Researcher: The target is a CENP-V/GFA domain-containing protein from Alphaproteobacteria, possibly just one domain of it, and the design is a 65-residue minibinder.

Target: MSKAKTRHTGGCGCGAIRYRIDEAPLSSGICHCQTCRKVASAPTLPFVTFPVRTLVYEQGAPRAFASSKGVVRTFCGSCGSPLGYQNDADPGLIDIMTVSLDEPDEYHPTFHVWTSEKVSWDVICDNLPAHPKSRP

Starting design: GRREARRAARRALRLARRLRREGKITEQRFRSAREQLRNLLAVPGVRASIVESVFLSLEYPDRQN

Predicted structure:
Amino acid sequence: MSKAKTRHTGGCGCGAIRYRIDEAPLSSGICHCQTCRKVASAPTLPFVTFPVRTLVYEQGAPRAFASSKGVVRTFCGSCGSPLGYQNDADPGLIDIMTVSLDEPDEYHPTFHVWTSEKVSWDVICDNLPAHPKSRP
Amino acid sequence: GRREARRAARRALRLARRLRREGKITEQRFRSAREQLRNLLAVPGVRASIVESVFLSLEYPDRQN
Repeated sequence: MSKAKTRHTGGCGCGAIRYRIDEAPLSSGICHCQTCRKVASAPTLPFVTFPVRTLVYEQGAPRAFASSKGVVRTFCGSCGSPLGYQNDADPGLIDIMTVSLDEPDEYHPTFHVWTSEKVSWDVICDNLPAHPKSRP
Repeated sequence: GRREARRAARRALRLARRLRREGKITEQRFRSAREQLRNLLAVPGVRASIVESVFLSLEYPDRQN
């Protein structure tokens, strides 16, 4: 008898950081903003929003930096993997980088944000809602 | 400001020490929480609300009994 999955796990590329989250995601999206692109060195940064209270680092801990007023981004200090985003305007939430989760295929994005800052050659081929800036 | 963020970190660390003493978190989870708090406090201008998220994670019921 298989048991239903009750937790979400992930970590950085080098294995120094492992985390778990024991609550369902609140949303899943793709950000096209310039800051996300530079932080990831990629055309987009997919993310999954969770209640921050459910995030536990079971091995290691990320380093952090302030990317703008009230915003802290976390990453692995050993390999550079971006892992998380917190905004003090929403202090109960954390965005986890979708592809740092162990089974990223389980977290289908349902929207795009900041498409006004999208690189032109990175074509959106889905029919998801696409917001020029943040979601209302 | 910085004084409030430090106070938030001390509260979280006191809770983490208690939980470790009571066997409710592993030694490795304790070390990770302490490192997380140190790393957050190193961010210039970090808000206490961000640091307090560590306390919230520790306080949410994950009792091991």

How does it sit?

Modeller: Every structure and outcome here is a computed prediction, untested by experiment. The binder's second helix lies along target Val56 to Arg63. The following loop meets target Ala64 to Ala66 and Asp88, and the third helix reaches target Val52 to Leu55, Val72 and Gln86. Each candidate carries mutations in the binder and is compared with the parent sequence, the best design so far.

Researcher: Asn39 hydrogen-bonds to the backbone of target Pro62, and Val43 rests on target Ala64, Phe65 and Ala66. With Asn39 to Asp and Val43 to Trp, is the predicted binding stronger or weaker?

Modeller: Much weaker, with no reliable pose. Asp cannot donate Asn's hydrogen bond, and Trp may be too large, but their effects cannot be separated.

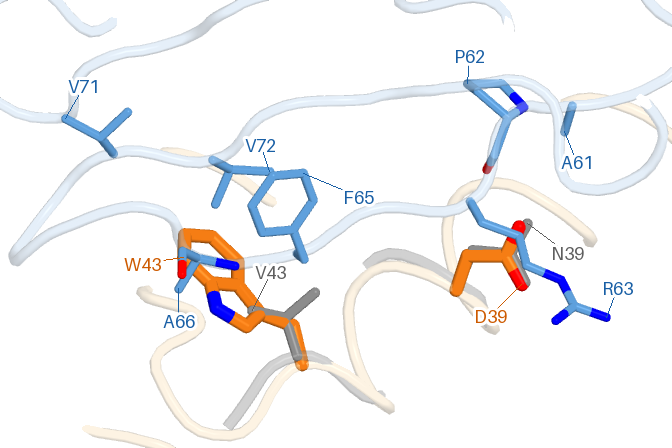
Asn39 to Asp and Val43 to Trp, overlaid on the parent pose near target Pro62 and Phe65, with old side chains gray, new ones orange and target residues blue. These views use one predicted model apiece and draw its polar contacts as dashes; the description keeps to bonds found in a majority of the models.

Researcher: Ser32 touches target Tyr57 and hydrogen-bonds to the Gly60 backbone. What would you expect from Ser32 to His?

Modeller: Far weaker predicted binding, and no settled placement. A ring probably cannot fit so close to the target's backbone.

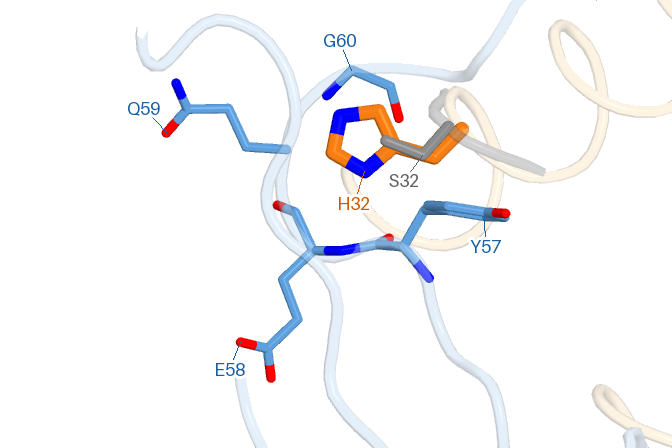
Ser32 to His beside target Tyr57 and Gly60.

Researcher: Gln28 lies against target Gln59, while Ser57 touches target Arg53 and bonds to the Leu55 backbone. What is the impact of Gln28 to Asn with Ser57 to Asn?

Modeller: Predicted binding strength decreases. Asn57 keeps those contacts, but Asn28 only grazes target Glu58, and binder Asn39 stops packing against Pro62. Either mutation could be responsible.

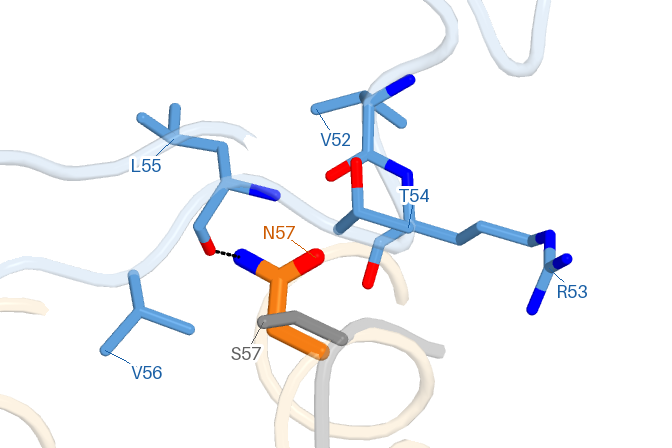
Ser57 to Asn near target Arg53 and Leu55.

Researcher: Leu56 brushes target Arg53, and Tyr60 rests against it. Is a candidate with Leu56 to Ala and Tyr60 to Glu predicted to bind more strongly?

Modeller: No, it appears to bind far more weakly, without a dependable pose. Both mutations remove nonpolar surface, and Glu may also be repelled by target Glu23.

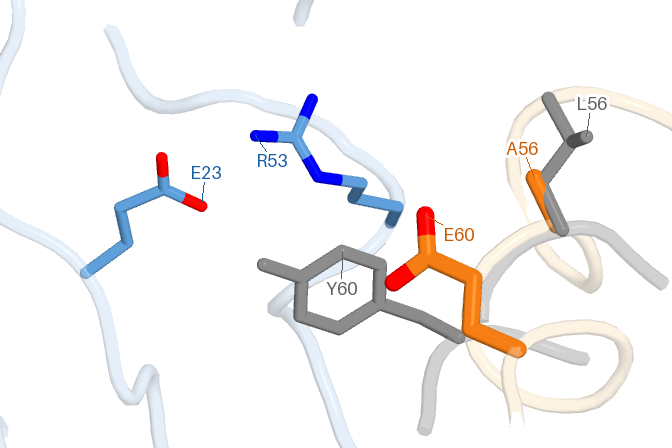
Leu56 to Ala and Tyr60 to Glu, overlaid on the parent pose near target Glu23 and Arg53.

Researcher: Arg29 lies on target Val56, near the like charge of target Arg20. Would Arg29 to Phe make binding worse or better?

Modeller: Much worse, in the prediction, and the placement becomes uncertain. Although the charge conflict goes, a rigid ring may suit this spot poorly compared with a flexible, polar side chain.

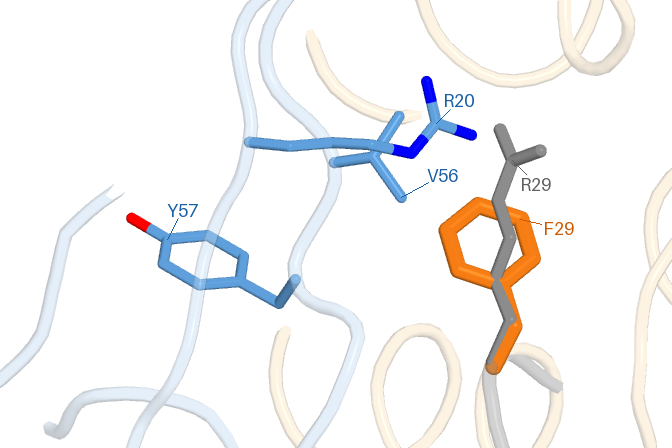
Arg29 to Phe, overlaid on the parent pose near target Arg20 and Val56.

Researcher: Asn39 and Ser57 both bond to the target's backbone. Which describes Asn39 to Ile with Ser57 to Phe, a stronger binder or a weaker one?

Modeller: A far weaker one is predicted, with no trustworthy pose. Neither new side chain can hydrogen-bond, so backbone groups may be left without partners.

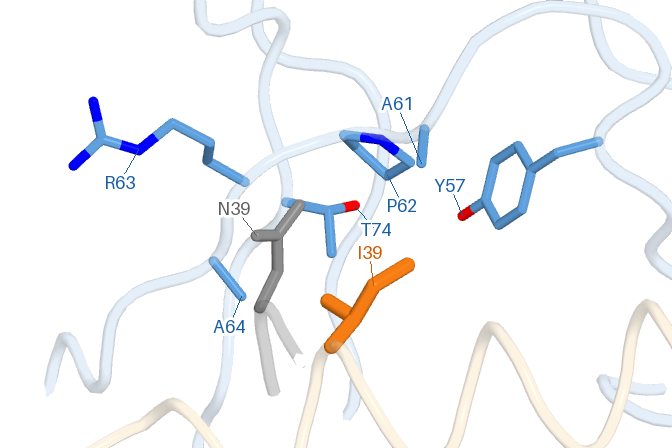
Asn39 to Ile near target Pro62, Arg63 and Ala64.

Researcher: Ser32 bonds to target Gly60, and Ile50 sits against target Val72, Gln86 and Asp88. How would you call Ser32 to Val with Ile50 to Leu?

Modeller: Weaker, as modelled. Val32 touches target Tyr57, Gly60 and Ala61 without the hydrogen bond, and Leu50 keeps the same neighbours. Binder Tyr60 gains contact with Asp22, but Ser57 loses its bond to Leu55, and Gln28 and Asn39 lose packing, suggesting a slight shift in fit.

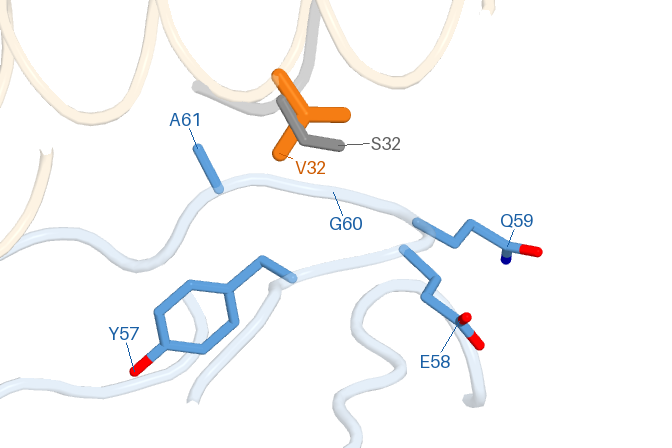
Ser32 to Val beside target Tyr57, Gly60 and Ala61.

Researcher: Val46 only skims target Val72, and Ser49 skims target Asp88 and Pro91. What do Val46 to Ile and Ser49 to Lys do?

Modeller: Predicted binding strength increases, and this becomes the parent sequence. Ile46 remains marginal, Lys49 lies against Pro91, and binder Tyr60 gains a hydrogen bond to target Glu23, though binder Asp62 nears the like-charged Asp22. These modest changes do not clearly explain the gain.

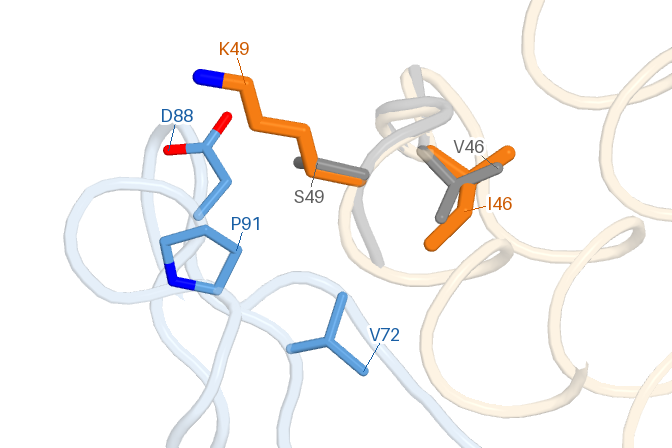
Val46 to Ile and Ser49 to Lys near target Val72, Asp88 and Pro91.

Researcher: Pro61, in the third helix, has no consistent target contact. Is Pro61 to Leu predicted to bind more strongly?

Modeller: Yes, it appears to, and it is carried forward. Leu61 covers target Val56, and binder Arg29 gains a salt bridge to Glu58. Binder Tyr60 moves from Glu23 and Arg53 to Asp22, while Asp62 loses a salt bridge to Arg20. Burying Val56 probably helps, and removing proline may steady the helix.

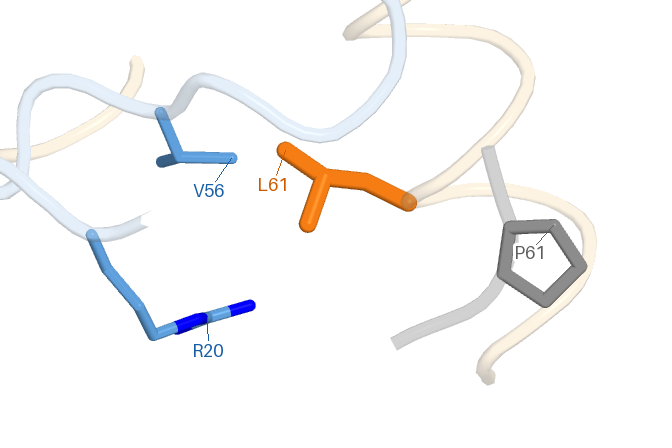
Pro61 to Leu near target Arg20 and Val56, with the old binder overlaid on the new pose.

Researcher: Ser32 still bonds to target Gly60, and Ile46 skims target Val72. Would Ser32 to Val with Ile46 to Val be worse or better?

Modeller: Neither, by prediction, so the parent sequence stays. Val32 again trades the bond for packing, Val46 remains marginal, and binder Gln28 loses a bond to the Glu58 backbone. Ser32's hydrogen bond seems dispensable here, so small size may matter more.

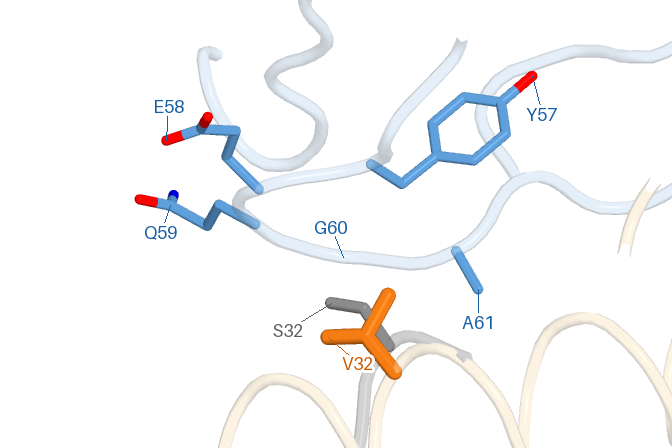
Ser32 to Val near target Tyr57 and Gly60.

Researcher: Arg29 touches target Val56 and pairs with Glu58, still close to Arg20. Gln36 rests on target Tyr57. Do Arg29 to Gln and Gln36 to Leu give a stronger binder or a weaker one?

Modeller: A stronger one is predicted, and it becomes the parent sequence. Gln29 keeps Val56 and hydrogen-bonds to Glu58, while Leu36 spans Tyr57 and Pro62. Binder Lys49 gains packing against Asp88, and Gln28 loses its Glu58 bond. Relieving repulsion and covering two rings could both contribute.

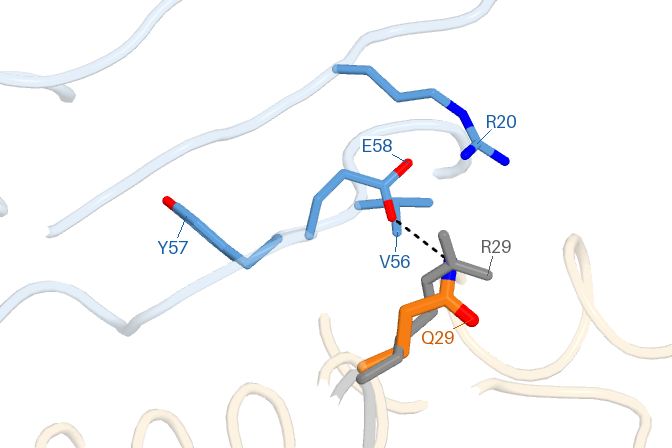
Arg29 to Gln among target Arg20, Val56 and Glu58.

Researcher: Pro44 grazes target Ala66, and Tyr60 lies on target Asp22 and Thr54, hydrogen-bonding to Asp22. What would you expect from Pro44 to Phe with Tyr60 to Gln?

Modeller: Weaker predicted binding. Phe44 adds no contact, and Gln60 touches Arg53 instead. Binder Ser57 loses bonds to the Val52 and Arg53 backbone, and Lys49 leaves Asp88. The tyrosine may help seat this helix, though it is not changed alone.

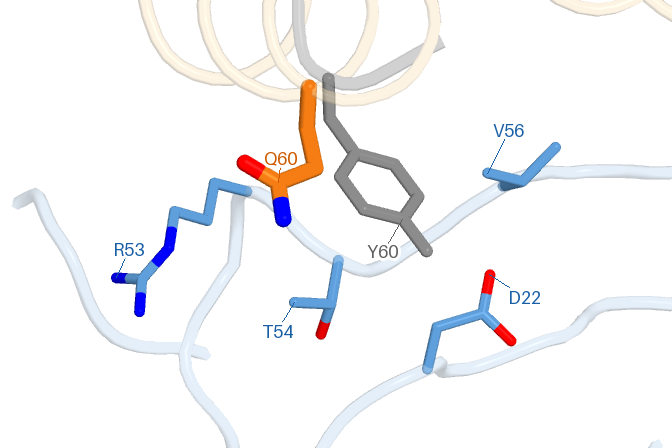
Tyr60 to Gln near target Asp22, Arg53 and Thr54.

Researcher: What is the impact of Pro44 to Arg alone, at that glancing contact with target Ala66?

Modeller: Predicted binding strength is essentially unaffected, and the mutation is not kept. Arg44 hardly reaches Ala66 either, though binder Lys49 slips off Asp88. This position seems peripheral.

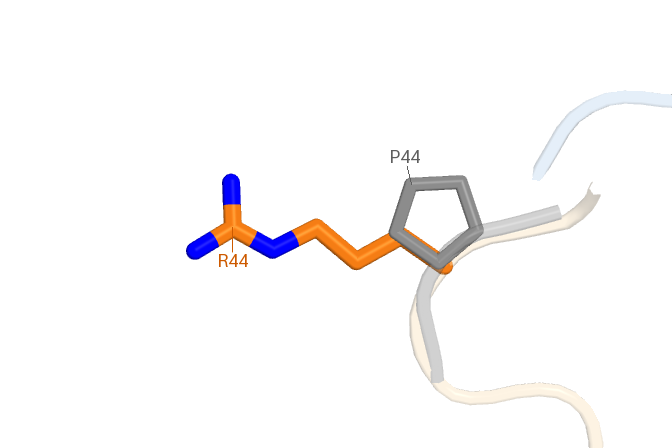
Pro44 to Arg, with no target residue close enough to draw.

Researcher: Val43 sits on target Ala64, Phe65 and Ala66. Is Val43 to Met predicted to bind more strongly?

Modeller: No, it appears to bind more weakly. Met43 keeps those neighbours and adds Val72, while binder Lys49 loses Asp88. More contact need not mean better fit, and compact valine probably suits this spot, consistent with the Trp candidate.

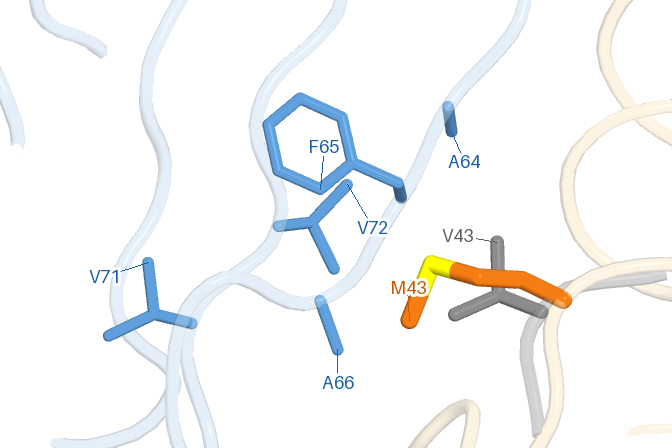
Val43 to Met near target Ala64, Phe65, Ala66 and Val72.

Researcher: Lys49 lies on target Asp88 and Pro91, and Ile50 on target Val72, Gln86 and Asp88. Would Lys49 to Gln with Ile50 to Pro be worse or better?

Modeller: Neither, as computed, so neither is kept. Gln49 retains its packing and hydrogen-bonds to Asp88's side chain and backbone, while Pro50 only brushes its neighbours. Gain and loss may cancel.

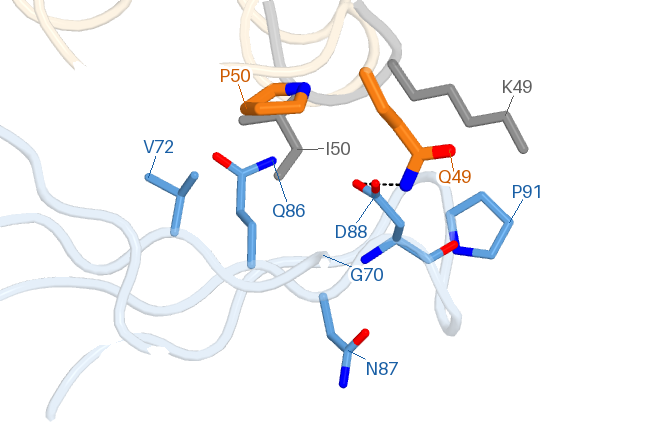
Lys49 to Gln and Ile50 to Pro near target Val72, Gln86, Asp88 and Pro91.

Researcher: Leu40 grazes target Ala64 and Val72, and Ile50 also contacts Val72. Is Leu40 to Phe with Ile50 to Val stronger or weaker?

Modeller: Neither; it is predicted to bind equivalently, and the parent sequence stays. Phe40 packs against Ala64, Val72 and Thr74, while Val50 keeps only Val72. The larger residue may compensate for the smaller.

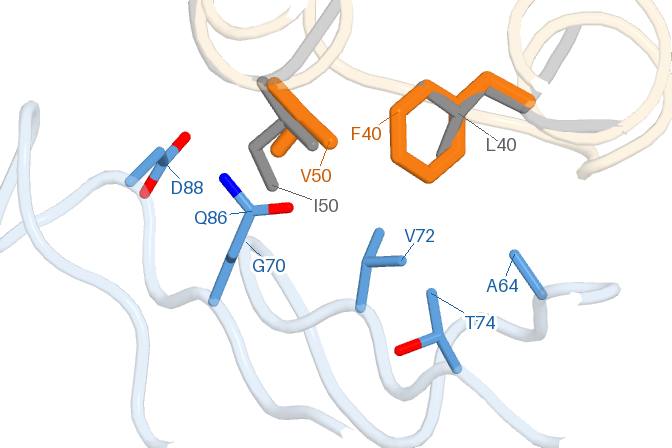
Leu40 to Phe and Ile50 to Val around target Ala64, Val72 and Thr74.

Researcher: Glu35 rests on target Ala61, and Lys49 on target Asp88 and Pro91. How would you call Glu35 to Ala with Lys49 to Ser?

Modeller: Comparable to before in predicted binding, and not carried forward. Both shorter side chains only skim those partners, suggesting that the contacts contribute little.

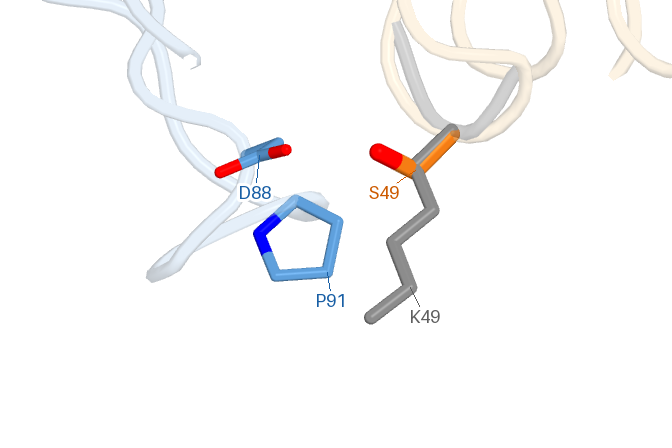
Lys49 to Ser beside target Asp88 and Pro91.

Researcher: What does Lys49 to Ala alone do, at that same contact?

Modeller: Predicted binding strength is about unchanged, and Lys stays. Ala49 scarcely reaches target Asp88 or Pro91, so the lysine seems unnecessary in this background, although it arrived in an improved candidate.

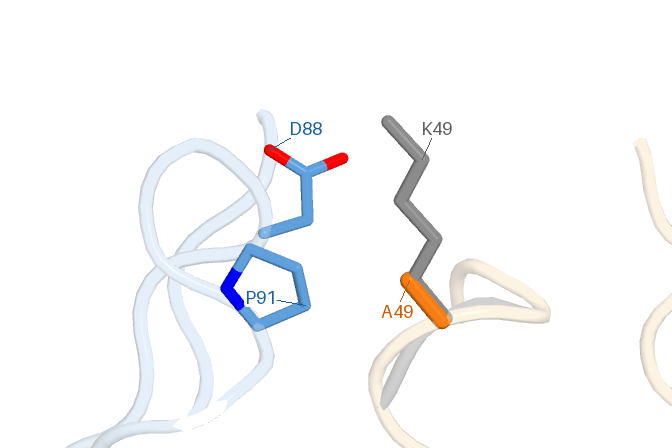
Lys49 to Ala beside target Asp88 and Pro91.

Researcher: Gln28 now only brushes target Glu58 and Gln59. Is Gln28 to Ala predicted to bind more strongly?

Modeller: No, it appears comparable and is not kept. Ala28 grazes Glu58, and binder Lys49 loses its Asp88 packing. There was probably little to lose at this edge.

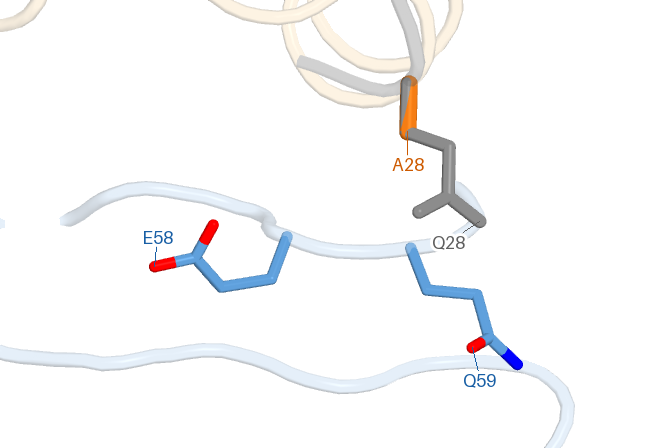
Gln28 to Ala near target Glu58 and Gln59.

Researcher: Which design comes out best overall?

Modeller: The one carrying Arg29 to Gln, Gln36 to Leu, Val46 to Ile, Ser49 to Lys and Pro61 to Leu. It is predicted to bind far better than the start, with a confidently modelled interface.

Final design: GRREARRAARRALRLARRLRREGKITEQQFRSARELLRNLLAVPGIRAKIVESVFLSLEYLDRQN

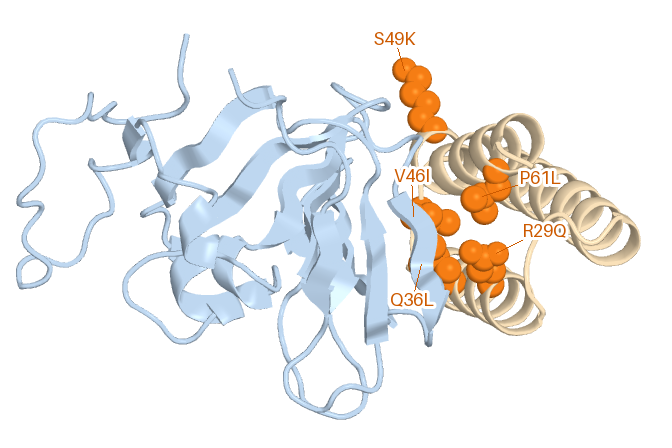
The final complex, with the target pale blue, the binder pale orange and side chains that differ from the start as orange spheres.

Researcher: What does this target want from a binder?

Modeller: The predictions favor nonpolar cover on its exposed strands: Leu61 on target Val56, compact Val43 on Ala64 to Ala66, and probably Leu36 on Tyr57 and Pro62. They favor a small residue at binder position 32 and a flexible polar one at 29, such as Gln reaching target Glu58.

Binder Asn39 and Ser57, which bond to the target's backbone, and Tyr60, against target Asp22, look worth keeping, although each is only changed in pairs. Binder Arg47 pairs with target Asp88 and Ser53 with Gln86, but neither is varied. Positions 28, 35, 44, 46 and 49 seem forgiving, and 50 accepts smaller residues in the pairs tried. The predictions argue against rings at 29 and 32, larger side chains at 43, and giving up the backbone hydrogen bonds at 39 and 57 together.